A loop tyrosine lies beside a helical surface of aliphatic and polar side chains at this site on the target, the regulatory protein RecX from Betaproteobacteria. The binder is a 67-residue minibinder that faces it with strands and a helix.

Target sequence: MMRQRLSLRGRGVQLLSQREHSRQELRRKLLQHLRKAQSDTDTDTEPEPADADQQVDEVLSWLQDKGYFSEQRFVESRVHVREGRYGNLRIRQELAQHGVTLGADQAQHLKETELARAHEVWVRKFGVAALDPAGRAKQQRFLASRGFSAEVIRRVVKGDVDEAA

Starting binder sequence: FNDPNAVLLFQQEVELGGRRYRLAAYQVGDDAVAMMVDIADPASEREISLIEFVGIAQRYRRELRAR

Backbone model:
């Protein structure tokens, strides 16, 4: 009784066809695929982690070599798209969820620009200073949800960006 | 695409420039092949790069959710 099963490479292509994935997401899902194949034999449920990781890492390298994904392009693209909408805390958290970090020069650039970026987001969403404490709290909550630092948020909502020069 | 060893991995219809296409990726042995065809013209079927395939499929699905 033979059944044709997707290879790890085939599964990787299938996953990337559906949506973008990070290397870490793909690793998790390909490991799950491998464990499913092993559980069909009803053997020891604890595979050797290094052997499974090595098989999956080889497939991830193949997917990268074929151009299905590029972790460097993923980081660059994510920062470029996110920096116009999100603060540095959110950007770092999203990259950390994917197992990647910013380089020192990118991190410094994002630090230096966060106030201006927060102001641009505030202009697009609100465009006017809040007249009362409840309005200011609402604006602060919105900017906090975008991952801007507390100091940056306070300056933008109070209008210090326009006056504090 | 009629390779007897091919296993369908993913298939999606997309609209580009007012024309409808079918994108499909197949497993062929330990490799993968991506194909694109104009639905109205089966003879137009051609292999595309895997980068192009993934980019089109992911972008189209994002645009549908955003409409």
């Amino acid at each position: 009784m033979m059944r044709q099963r997707l290879s790890l490479r085939g599964r990787g292509v299938q996953l990337l066809s559906q949506r973008e994935h990070s290397r870490q997401e793909l690793r998790r899902k390909l490991l799950q695929h491998l464990r499913k194949a092993q559980s069909d034999t009803d053997t020891d449920t604890e595979p050797e982690p290094a052997d499974a990781d090595q098989q999956v890492d080889e497939v991830l390298s193949w997917l990268q070599d074929k151009g299905y994904f590029s972790e460097q392009r993923f980081v660059e693209s994510r920062v470029h798209v996110r920096e116009g909408r999100y603060g540095n805390l959110r950007i770092r958290q999203e990259l950390a969820q994917h197992g990647v970090t910013l380089g020192a020069d990118q991190a410094q650039h994002l630090k230096e620009t966060e106030l201006a970026r927060a102001h641009e987001v505030w202009v697009r969403k609100f465009g006017v200073a809040a007249l009362d404490p409840a309005g200011r709290a609402k604006q602060q909550r919105f900017l906090a949800s975008r991952g801007f630092s507390a100091e940056v948020i306070r300056r933008v909502v109070k209008g210090d960006v326009d006056e504090a020069a | 695409f009629n390779d007897p060893n091919a296993v369908l991995l993913f298939q999606q219809e997309v609209e580009l420039g007012g024309r409808r296409y079918r994108l499909a990726a197949y497993q062929v042995g330990d490799d993968a092949v991506a194909m694109m065809v104009d639905i109205a013209d089966p003879a137009s079927e051609r292999e595309i790069s895997l980068i192009e395939f993934v980019g089109i499929a992911q972008r189209y699905r994002r645009e549908l959710r955003a409409r």

All structures and binding effects here are model predictions, and experiments might show something different. Each candidate is built on and compared with the baseline, the best design up to that point.

## Candidate 1: L50V

Binder L50, in the helix, rests against target Y68. With L50V, predicted binding is much stronger, and this candidate becomes the baseline. Valine touches target K66, G67 and Y68, while binder D31 gains a salt bridge to target K66 and binder F53 reaches target Y68. Binder V54 loses target L16, and binder Q58 its hydrogen bond to target R19. The shorter side chain probably lets the target loop settle closer.

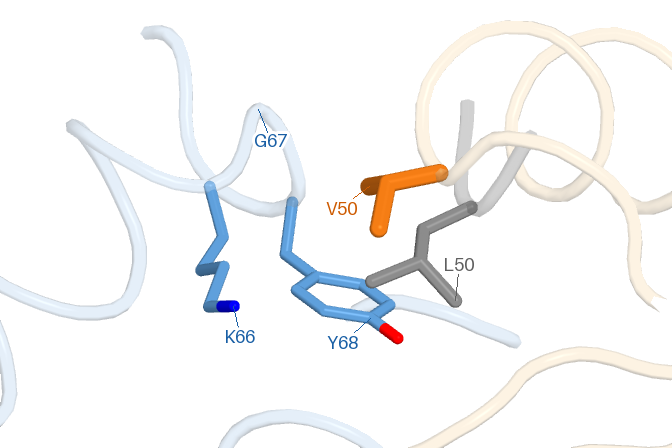
L50V beside target K66, G67 and Y68, with the old side chain gray, the new one orange and target residues blue. Here and below, any dashes link polar atoms that lie close in one sampled model; only those that persist from model to model count as bonds in the text.

## Candidate 2: R61Q

R61Q replaces a helix arginine that hydrogen-bonds to the backbone of target Q18. The candidate ranks about the same, so the baseline stands. Glutamine still touches Q18 without that bond, and binder F53 loses target Y68. The arginine's bond appears to add little.

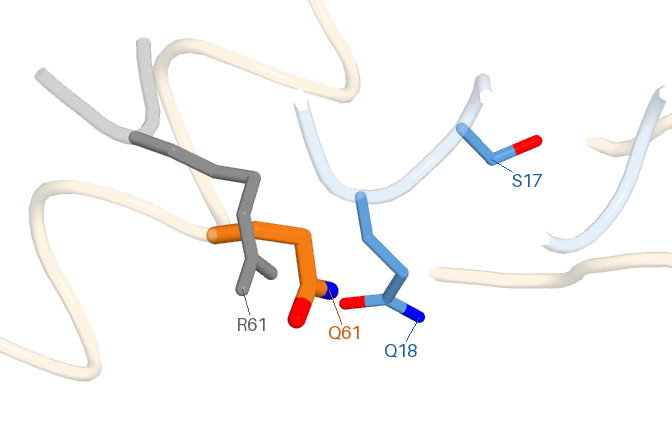
R61Q with target S17 and Q18.

## Candidate 3: F10S

On the binder's first strand, F10 lies against target S17 and Q18. F10S is expected to hurt binding greatly and is dropped. Serine only grazes target V13 and Q14, and the pose shifts. Despite new polar contacts elsewhere, binder L9 loses its backbone hydrogen bond to target Q14. Serine likely offers too little surface to replace the ring.

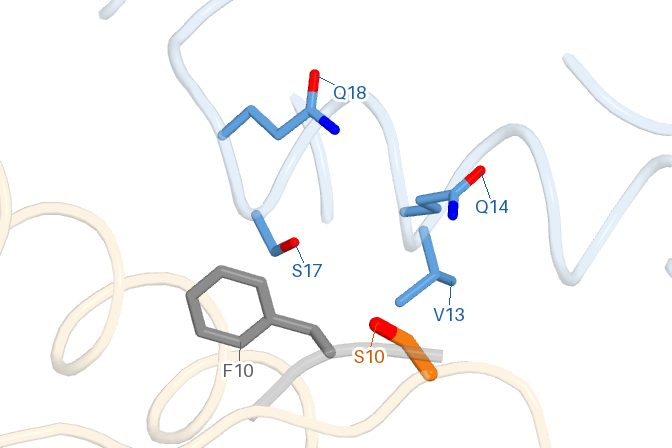
F10S with target V13, Q14, S17 and Q18.

## Candidate 4: D30T and F53L

D30T alters a loop residue with a backbone hydrogen bond to target R9, and F53L a helix residue touching target S17 and Y68. Predicted affinity is far lower, and neither change is kept. The binder cannot be placed reliably. Losing the ring or the charge could be responsible, but the pair does not separate them.

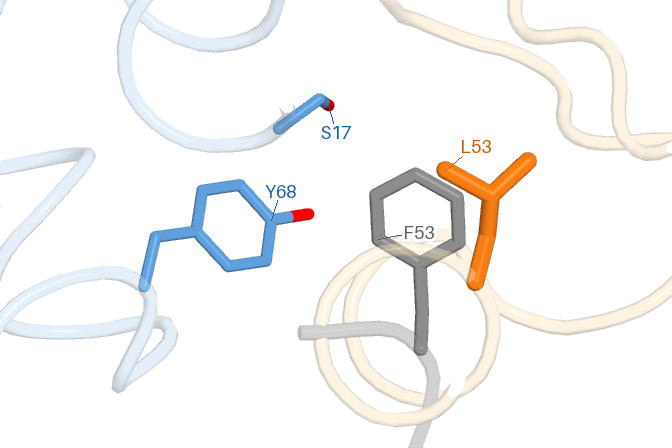
F53L with target S17 and Y68.

## Candidate 5: F10L

F10L puts an aliphatic side chain in place of the ring that meets target S17 and Q18. It ranks lower and is set aside. In a shifted pose, leucine contacts target L6, V13 and Q14 instead. Hydrophobicity alone seems not to substitute for a broad, flat ring.

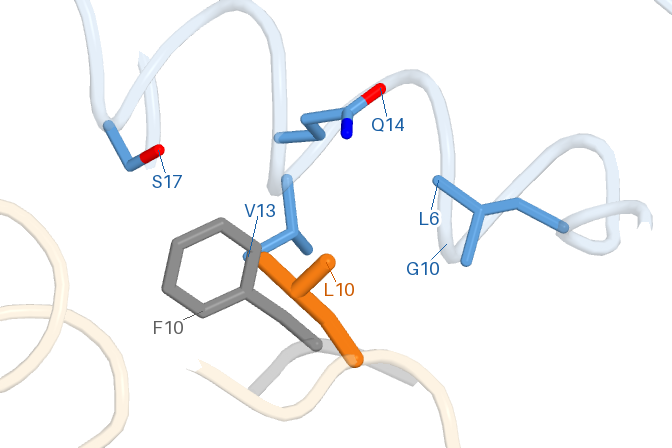
F10L near target L6, V13, Q14 and S17, with the old binder laid onto the new pose.

## Candidate 6: V50D and F53T

Binder V50 touches target K66, G67 and Y68, and binder F53 touches target S17 and Y68. Together, V50D and F53T make predicted binding much weaker, leaving the baseline in place. No dependable pose emerges. Burying a carboxylate against the loop and removing an aromatic surface are both plausible costs.

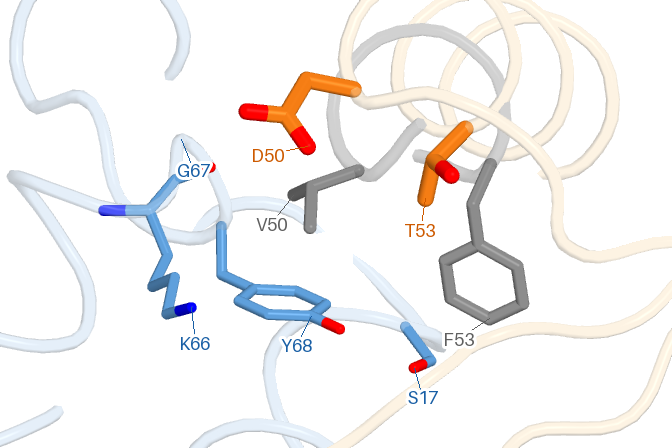
V50D and F53T near target S17, K66, G67 and Y68, with the variant laid onto the earlier design's pose.

## Candidate 7: F10M and Q58S

F10M replaces the ring at target S17 and Q18, while Q58S shortens a helix residue touching target E20. The pair is expected to hurt and is not retained. The binder moves, bringing methionine against target L6, V13 and Q14, and the serine's backbone bonds to that of target S17. Methionine's resemblance to leucine here suggests that the missing ring matters, although Q58S may contribute.

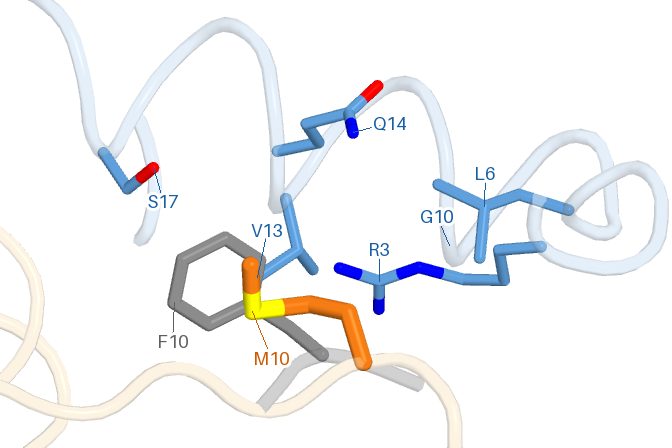
F10M near target L6, V13, Q14 and S17, with the old binder superposed on the new pose.

## Candidate 8: F10Y

F10Y adds a hydroxyl to the ring that contacts target S17 and Q18. Predicted affinity is essentially unchanged, and the baseline keeps phenylalanine. Tyrosine preserves the same contacts, consistent with the aromatic ring being the useful feature.

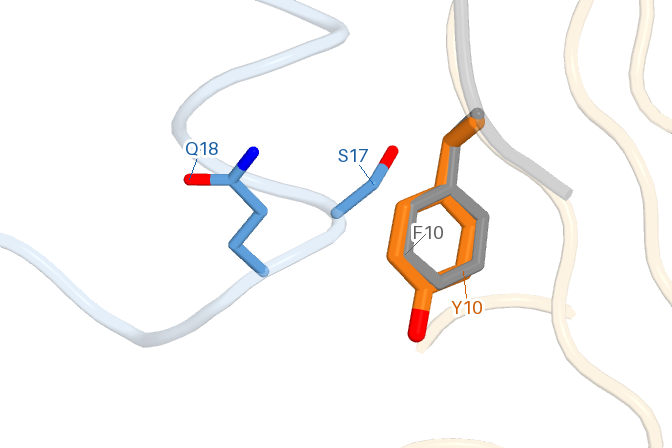
F10Y with target S17 and Q18.

## Candidate 9: N5Q

N5Q lengthens a binder loop residue that only brushes target Q4. The ranking hardly moves, and the change is not adopted. Glutamine's contact is just as marginal, so the position probably contributes little.

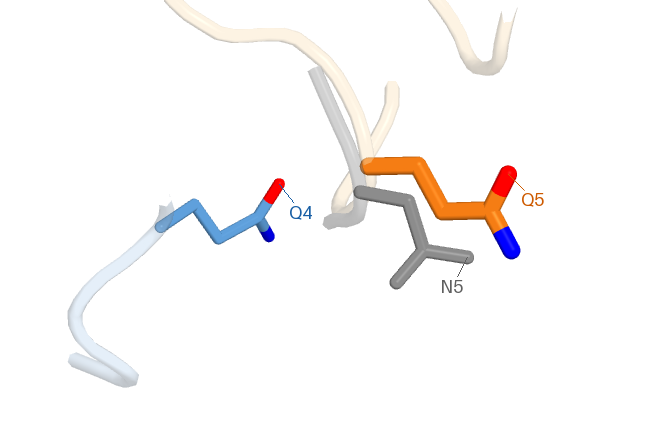
N5Q with target Q4.

## Candidate 10: F53N

F53N exchanges the helix ring at target S17 and Y68 for a small amide. This candidate ranks far lower and is discarded. Its placement is too uncertain to assign contacts. As a lone change, it suggests that binder position 53 needs nonpolar bulk, and that losing phenylalanine may also have mattered in candidates 4 and 6.

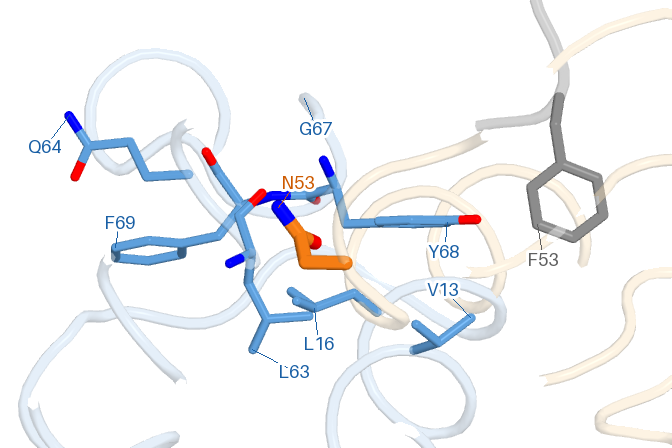
F53N near target V13, L16, G67 and Y68, with the variant laid onto the earlier design's pose.

## Candidate 11: A32L and Q58N

A32L enlarges a third-strand residue touching target V13, and Q58N shortens the glutamine at target E20. Predicted binding is weaker, so the baseline holds. Leucine keeps V13, and asparagine hydrogen-bonds to the backbones of target L16 and R19. However, the pose shifts, and binder D31 and V50 both lose target K66. The extra bulk may push the strand away, though neither change is tested alone.

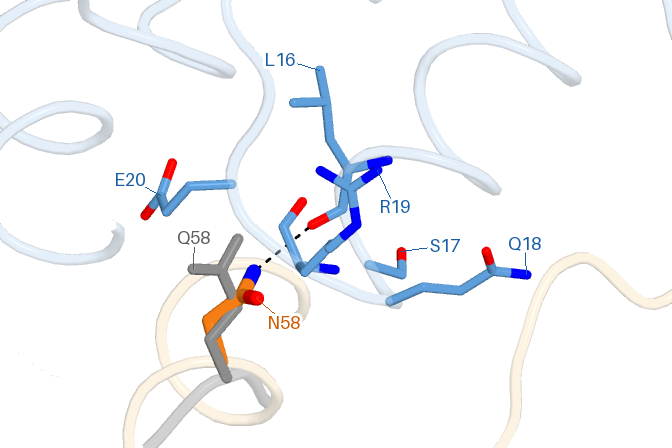
Q58N with target L16, S17, Q18, R19 and E20.

## Candidate 12: A32I and F53W

A32I and F53W enlarge the alanine at target V13 and the ring at target S17 and Y68. Predicted affinity is lower, and both are dropped. In an altered pose, isoleucine meets target W62, K66 and Y68, tryptophan only skims S17 and Y68, and binder F10 leaves target S17 and Q18. Either larger residue may fit poorly between the two surfaces.

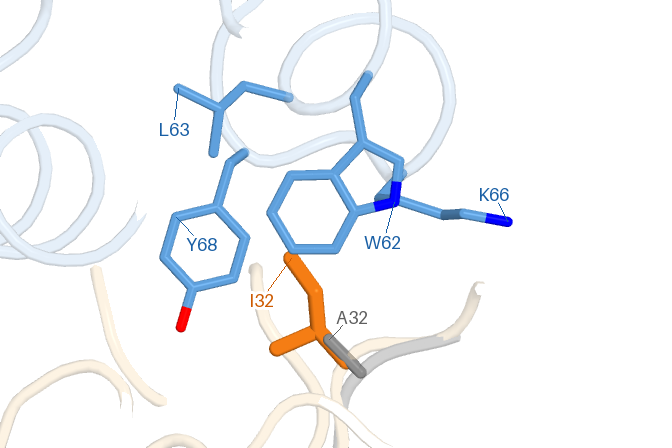
A32I near target W62, L63, K66 and Y68, with the old binder laid onto the new pose.

## Candidate 13: N5I and L9I

N5I alters the loop residue grazing target Q4. L9I alters a first-strand residue that touches target G10 and V13 and has a backbone hydrogen bond to target Q14. The combination ranks far lower and is not kept. Binder I5 has no stable partner, while I9 keeps leucine's contacts and adds target L6. Elsewhere, binder F10, V50 and F53 lose target Q18, K66 and Y68, respectively. Branching near the backbone may disturb the fit, but the local contacts do not explain so large a drop.

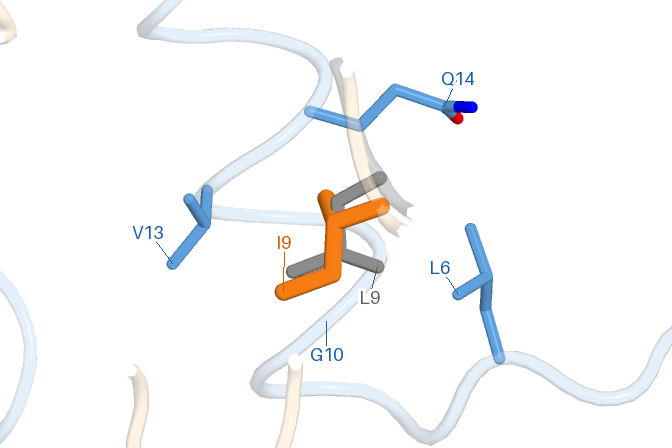
L9I with target L6, G10, V13 and Q14.

## Candidate 14: V50A and V54L

V50A trims the side chain at target K66, G67 and Y68, while V54L extends one that touches Y68 from the next helical turn. Predicted binding is stronger, and both changes enter the baseline. Alanine retains G67 and Y68, and leucine spans target L16, S17 and Y68. The pose shifts, taking binder L9 from target G10, V13 and Q14 to target R9 and W62. Redistributing nonpolar bulk may seat the helix better, but neither change can be credited alone.

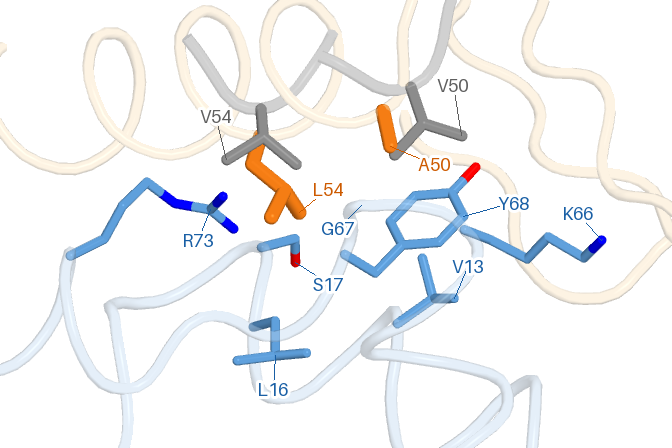
V50A and V54L with target residues including L16, S17, G67 and Y68.

## Candidate 15: A50S and I51Y

A50S adds a hydroxyl beside target G67 and Y68, and I51Y replaces a helix residue in faint contact with target G67 and R73. Predicted binding stays about level, so the baseline is unchanged. Serine hydrogen-bonds to the backbones of target K66 and G67, and tyrosine lies against R73. The cost of stripping water from polar groups may offset these gains.

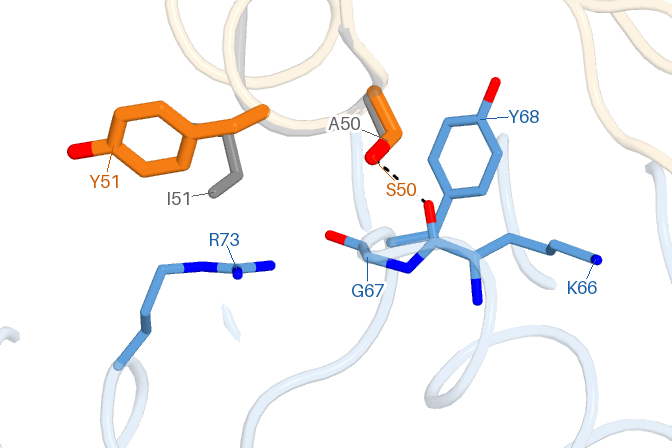
A50S and I51Y with target K66, G67, Y68 and R73.

## Candidate 16: R61N and L64E

In the binder helix, R61N replaces a residue touching target Q18, and L64E one with no consistent target contact. The pair is expected neither to help nor to hurt appreciably, and is not carried forward. Asparagine keeps Q18 and bonds to the backbone of target S17, binder R65 bonds to target Q18, and the glutamate finds no steady partner. This end of the helix appears tolerant of polar substitutions.

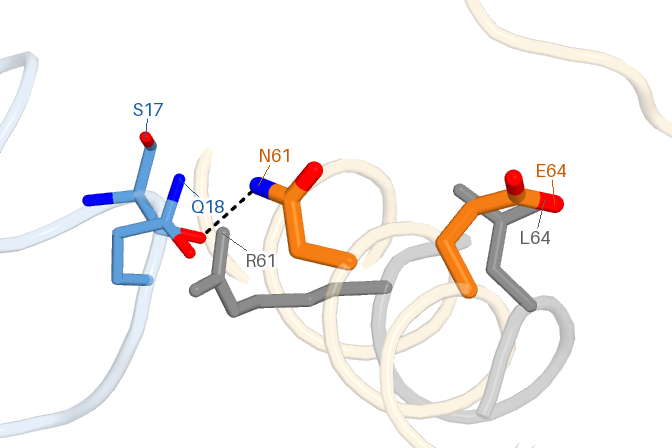
R61N and L64E with target S17 and Q18.

## Overall design and site preferences

Candidate 14 is the best design, ranking far higher than the start and having a confidently predicted interface. Its net changes are L50A and V54L.

Final binder sequence: FNDPNAVLLFQQEVELGGRRYRLAAYQVGDDAVAMMVDIADPASEREISAIEFLGIAQRYRRELRAR

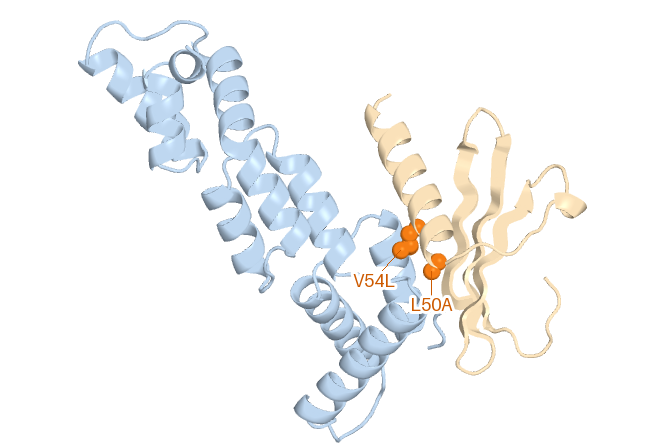
The final complex, with the target pale blue, the binder pale orange and side chains that differ from the start as orange spheres.

The predictions favor a nonpolar helix face around target Y68: a small residue at binder position 50, phenylalanine at 53 and, in combination with alanine at 50, leucine at 54. Further along, binder Q58 hydrogen-bonds to target L16, S17 and E20. On the strands, they favor an aromatic ring at binder position 10, which in the final pose meets target V13 and Q14. Binder L9 and the small A32 lie against target W62, while binder D30 and D31 form salt bridges with target R9 and K66, respectively.

The predictions disfavor nonaromatic residues at binder position 10 and asparagine at 53. Other replacements at 53, aspartate at 50, bulk at 32, shorter residues at 58 and isoleucine at 5 and 9 also warrant caution, although each ranks lower only as part of a pair. Extra hydrogen bonds around binder positions 50 and 61 bring no clear predicted gain.